# Nanobody replacements against a YbjN domain-containing protein

Target, a YbjN domain-containing protein from Mycobacteriales: MSETTTAEELQARAGACLERYDVPVQVEDGGLGFQYDGALCSLRGVNLAPGLDVLTLTCVLAWDRPLKPQLHKRVAERNAGLQFGSITVIGHDKQADVILRYTFPAAGLDDEALATMLLLVLSGAGRARQGLLP

Starting nanobody (VHH): QVQLVEYGGGSVQAGGYLRLSCVASGSTISFNLMGWYRQAPGKERELVASITSGGDAKYADSVKGRFTISRDNAKNTVYLQMNSLKPEDTAVYYCAAIGIGLYYRKYWGQGTQVTVSS

The site spanned target strands bearing Leu40, Ser42, Trp63, Asp64, His92 and Asp97, together with nearby loops. The nanobody met it chiefly through CDR3, CDR1 and framework residues. Numbering is sequential along each chain, rather than following an antibody scheme. All structures and binding effects were computed, with nothing measured experimentally.

## 1. S30K

Ser30 in CDR1 grazed target Glu28. If tested, S30K should come out level with the working design, at this point the starting sequence. Lysine lay against Glu28 but formed no salt bridge, and serine stayed.

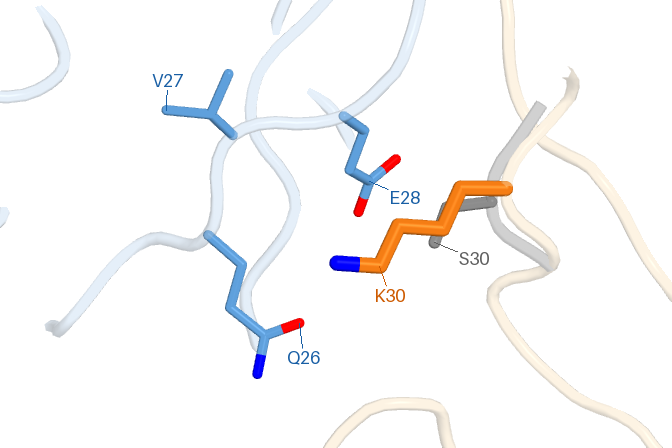
S30K beside target Gln26, Val27 and Glu28, with the old side chain gray, the new orange and target residues blue. In every panel, a dashed line is a polar contact in that particular model; only those that persist from model to model count as bonds in the text.

## 2. T28S

Thr28 in CDR1 just reached target Asp29. One would expect the T28S variant to bind about as tightly as the working design. Serine made the same marginal contact, suggesting that the methyl group mattered little. Threonine stayed.

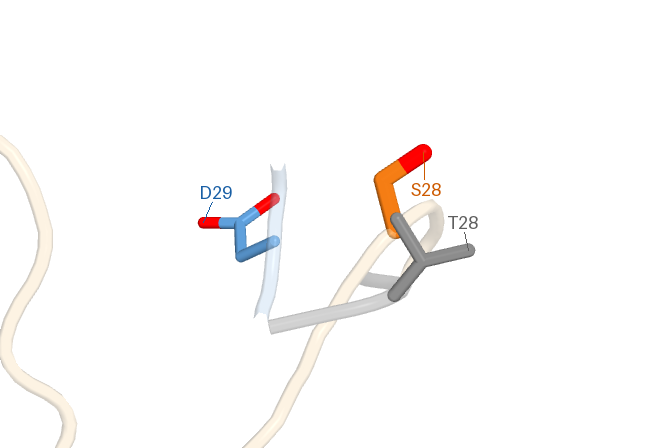
T28S beside target Asp29.

## 3. K106R

Lys106 in CDR3 formed salt bridges with target Asp64 and Asp97 and rested against His92. Of the working design and the K106R variant, the better predicted binder was the variant, which was carried forward.

Arginine kept both bridges and added a hydrogen bond to target His92, while binder Ile100 gained contact with target Cys41. The broad guanidinium group probably served several partners more easily than lysine's single amine.

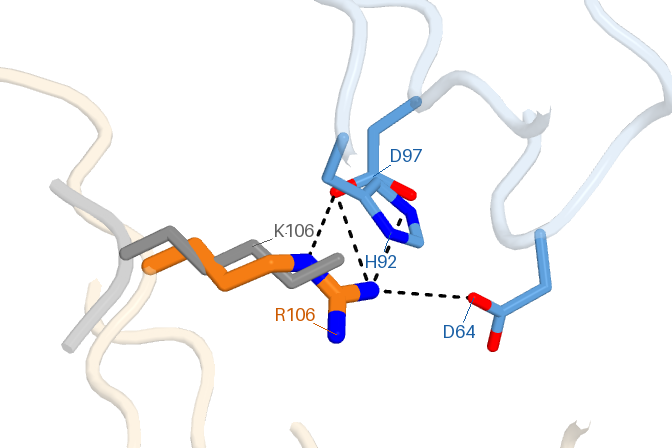
K106R among target Asp64, His92 and Asp97.

## 4. I100V and Y103D

In CDR3, Ile100 contacted target Cys41, Ser42, Thr58 and Val60, with a backbone hydrogen bond to Ser42, and Tyr103 leaned on target Arg101. Introducing I100V and Y103D roughly preserved predicted affinity, and neither was kept. Valine touched only Ser42, while aspartate formed a salt bridge with Arg101. A loss and a gain may have cancelled.

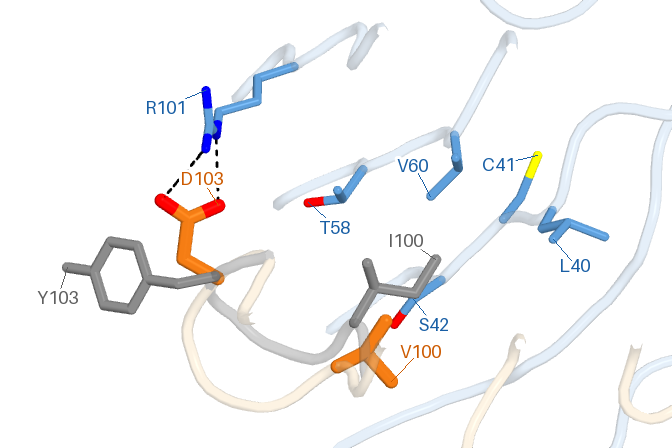
I100V and Y103D with target Cys41, Ser42, Thr58, Val60 and Arg101.

## 5. I29L

Ile29 in CDR1 sat against target Asp29. The I29L variant's computed binding was judged equivalent to the working design's. Leucine, similar in size and chemistry, made the same contact and was not adopted.

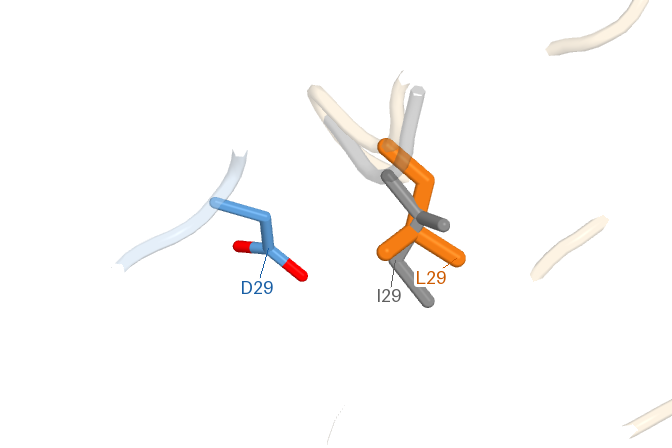
I29L beside target Asp29.

## 6. I29Y and I100V

This round paired I29Y, next to target Asp29, with I100V, on the target patch around Ser42. Predicted affinity turned out essentially unchanged, so both isoleucines stayed. Tyrosine only brushed target Glu28. Valine held Ser42 and Thr58 but lost Cys41 and Val60, suggesting some tolerance for looser packing.

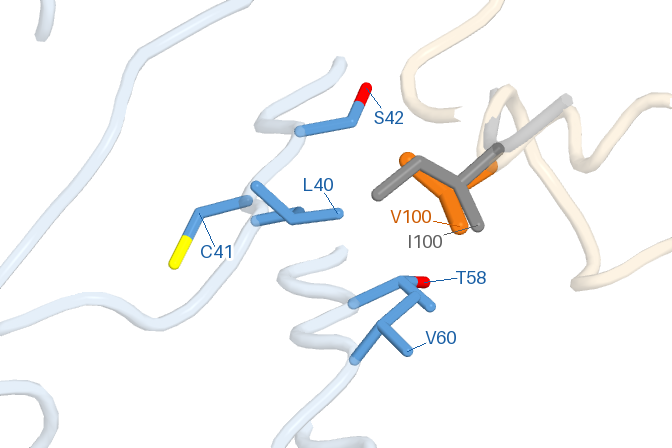
I100V with target Cys41, Ser42, Thr58 and Val60.

## 7. Y103G

Binder Tyr103 rested on target Arg101. If tested, Y103G should come out ahead of the working design, and it was adopted.

Glycine had no stable target contact. However, binder Gly101 gained a backbone hydrogen bond to target Arg44, while binder Ile100 lost its bond to target Ser42. Glycine's conformational freedom may have let CDR3 settle more favorably.

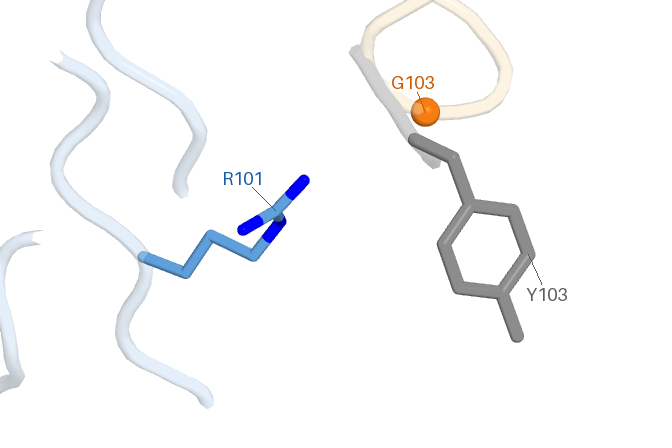
Y103G beside target Arg101.

## 8. N32W

Asn32 in CDR1 lay against target Leu40. The N32W variant would be expected to bind about as tightly as the working design. Tryptophan skimmed target Glu28, and binder Phe31 gained target Gly33, Phe34 and Leu40. Contacts lost by binder Ser30, Thr52 and Ile100 perhaps offset this. Asparagine stayed.

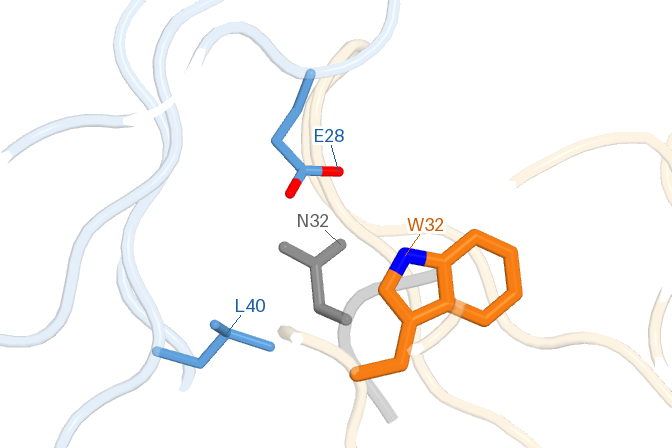
N32W with target Glu28 and Leu40.

## 9. R106Y

Binder Arg106 bridged target Asp64 and Asp97 and touched His92. Between the working design and the R106Y variant, the better predicted binder was the working design, by far. Tyrosine hydrogen-bonded to His92 and Asp97, but both salt bridges vanished, as did the bond from binder Gly101 to target Arg44. Neutral hydrogen bonds apparently could not replace a positive charge between two carboxylates.

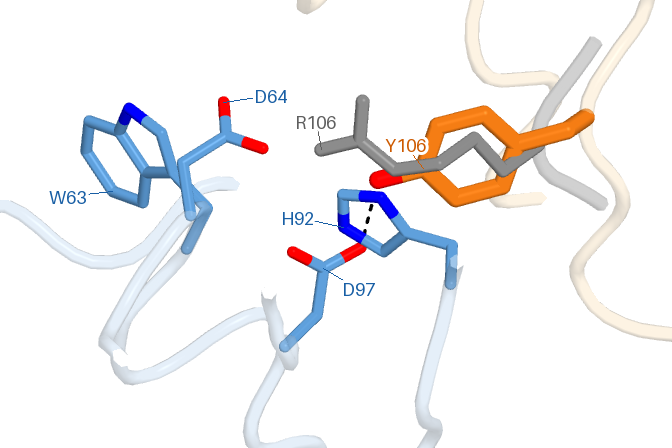
R106Y among target Trp63, Asp64, His92 and Asp97.

## 10. S30K and L102Y

Binder Ser30 now contacted target Glu28 and made a backbone hydrogen bond to Asp29, while Leu102 in CDR3 scarcely reached target Asp29 and Arg44. Introducing S30K and L102Y raised predicted affinity, and both were carried forward.

Lysine kept only the Glu28 contact. Tyrosine nestled against target Asp29, Gly30 and Arg44, hydrogen-bonding to Asp29 and the Gly30 backbone. Binder Thr28 also bonded to Asp29. A ring with a polar tip plausibly suited this loop, though this round did not separate the two replacements.

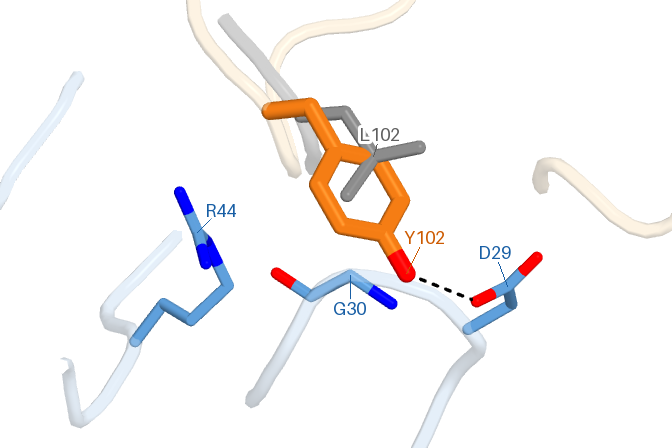
L102Y with target Asp29, Gly30 and Arg44.

## 11. S50I and G103P

Ser50 in CDR2 hydrogen-bonded to target Asp64, and binder Gly103 grazed target Thr58. With S50I and G103P, computed binding was judged far worse than the working design's.

Isoleucine found no lasting contact, and proline brushed target Arg101. The nanobody shifted, gaining bonds to target Glu28 but losing framework contacts with target Asp64 and Asp93. The missing hydroxyl, a stiffened CDR3 or both could have been responsible.

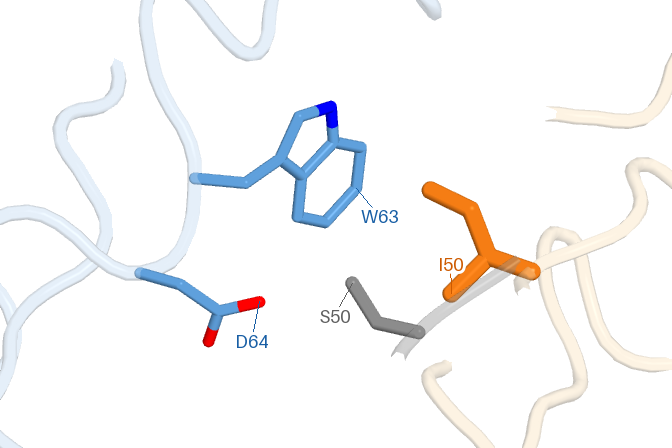
S50I beside target Trp63 and Asp64.

## 12. Y104W

Tyr104 in CDR3 lay across target Ile90, Asp97 and Ile99 and hydrogen-bonded to Asp97. Predicted affinity following Y104W turned out much lower. Tryptophan kept the packing but not the hydrogen bond, and binder Gly101 lost its bond to target Arg44. The larger ring, lacking a hydroxyl, probably disturbed the loop's fit.

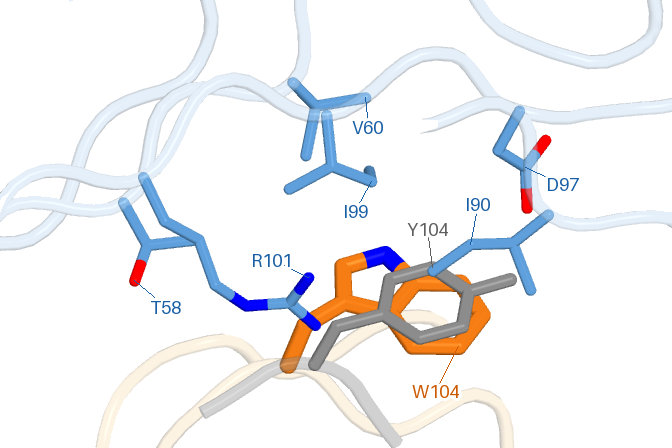
Y104W with target Ile90, Asp97 and Ile99.

## 13. R106T

Binder Arg106 engaged target Asp64, His92 and Asp97. If tested, R106T should fall far behind the working design. The complex could not be modelled reliably, so no new contacts could be assigned. A short, neutral threonine presumably could not span the two aspartates.

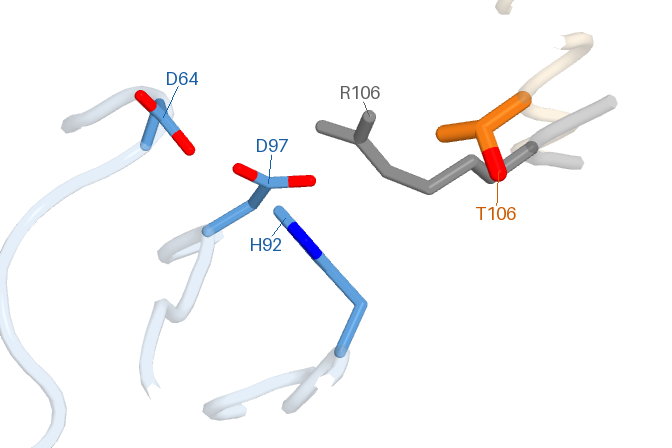
R106T with target Asp64, His92 and Asp97.

## 14. G103L

Binder Gly103 made only glancing contact with target Thr58. One would expect the G103L variant to bind far more weakly than the working design. Leucine hardly reached target Arg101, while binder Gly101 and Tyr102 lost their bonds to target Arg44 and Asp29, respectively. A side chain here seemed to hinder the placement of its neighbors.

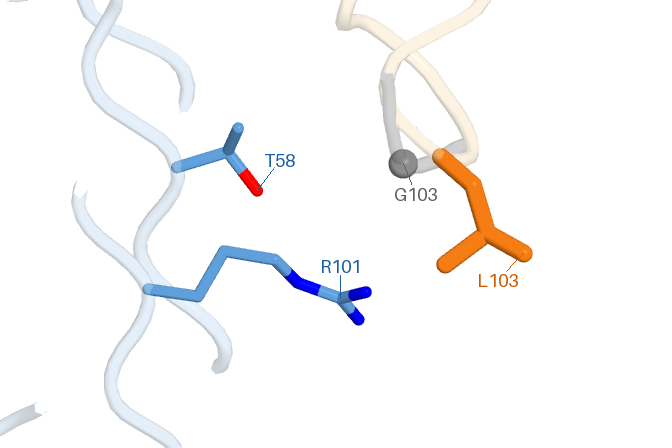
G103L with target Thr58 and Arg101.

## 15. G101E and Y102H

Binder Gly101 bonded through its backbone to target Arg44, and binder Tyr102 engaged target Asp29, Gly30 and Arg44. Of the working design and the variant with G101E and Y102H, the better predicted binder was the working design.

Glutamate bonded to the target Gly30 backbone but sat near target Glu28, a likely source of repulsion. Histidine kept a bond to Asp29, yet neither new residue held Arg44. Either replacement could have caused the decline.

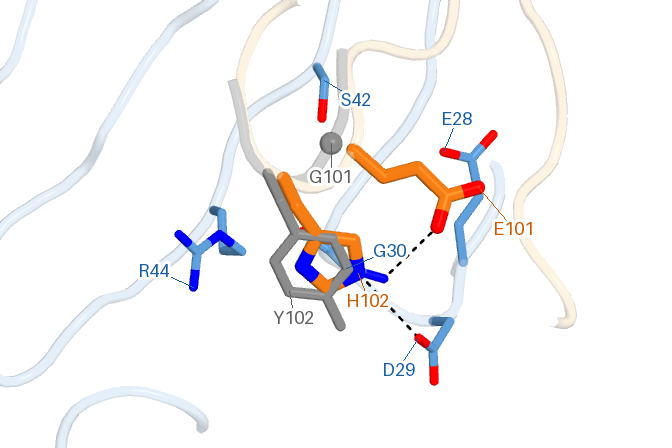
G101E and Y102H with target Glu28, Asp29, Gly30 and Arg44.

## 16. Y102V

Binder Tyr102 hydrogen-bonded to target Asp29 and Gly30 and leaned on Arg44. Introducing Y102V lowered predicted affinity. Valine lost both bonds and only skimmed Gly30 and Arg44, and gains elsewhere did not compensate. This supported a role for tyrosine's reach and hydroxyl.

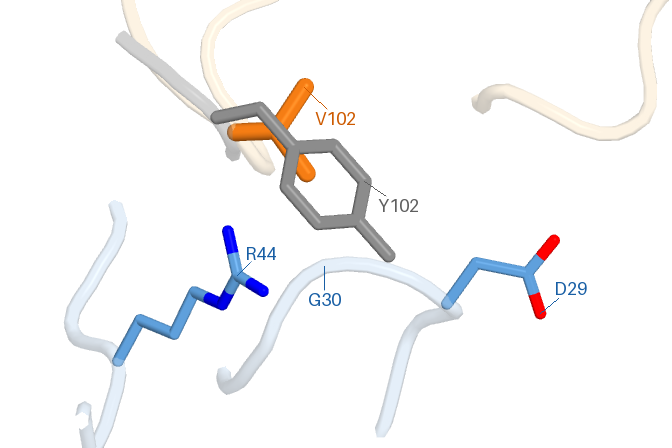
Y102V with target Asp29, Gly30 and Arg44.

## 17. T52W

Thr52 in CDR2 sat against target Leu40 and Trp63. The T52W variant's modelled binding was judged worse than the working design's. Tryptophan kept Leu40 but traded Trp63 for target Gln35. The CDR3 backbone regained its bond to target Ser42 and lost the one to Arg44, suggesting that the added bulk altered how the nanobody sat.

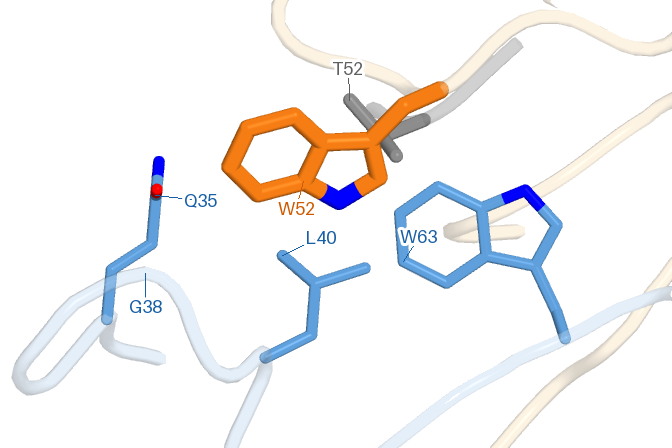
T52W with target Gln35, Leu40 and Trp63.

## The final design and what the target wants

The best design came from round 10 and carried S30K, L102Y, Y103G and K106R. It was predicted to bind far better than the start, with a confidently modelled interface.

Final sequence: QVQLVEYGGGSVQAGGYLRLSCVASGSTIKFNLMGWYRQAPGKERELVASITSGGDAKYADSVKGRFTISRDNAKNTVYLQMNSLKPEDTAVYYCAAIGIGYGYRRYWGQGTQVTVSS

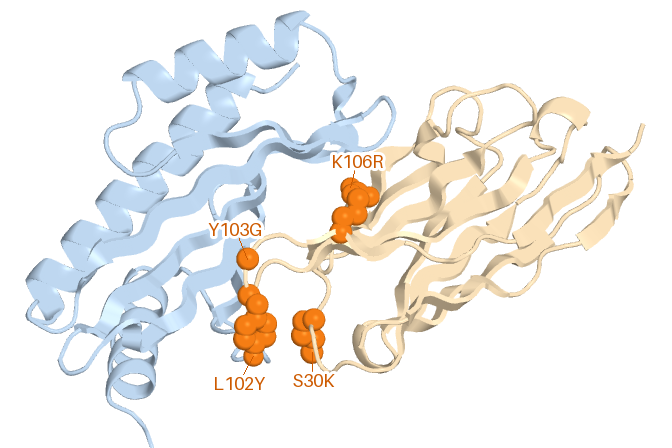
The final complex, with the target pale blue, the binder pale orange and side chains changed from the start as orange spheres.

The predictions favored an interface carried by CDR3. Position 106 called for a long, positive side chain, preferably arginine, between target Asp64 and Asp97. Tyrosine suited position 104, over target Ile90, Asp97 and Ile99, and position 102, against target Asp29 and Gly30. Glycine was preferred at 103, apparently helping binder Gly101 reach target Arg44. Binder Ile100 supplied hydrophobic packing, and binder Tyr37 and Ser50 offered hydroxyls to target Asp64.

The CDR1 replacements tried alone made little predicted difference. The predictions disfavored neutral residues at binder position 106, bulk at 103, tryptophan at 52 or 104, and a short hydrophobic residue at 102. S50I with G103P, and G101E with Y102H, were also disfavored, though tried only as pairs.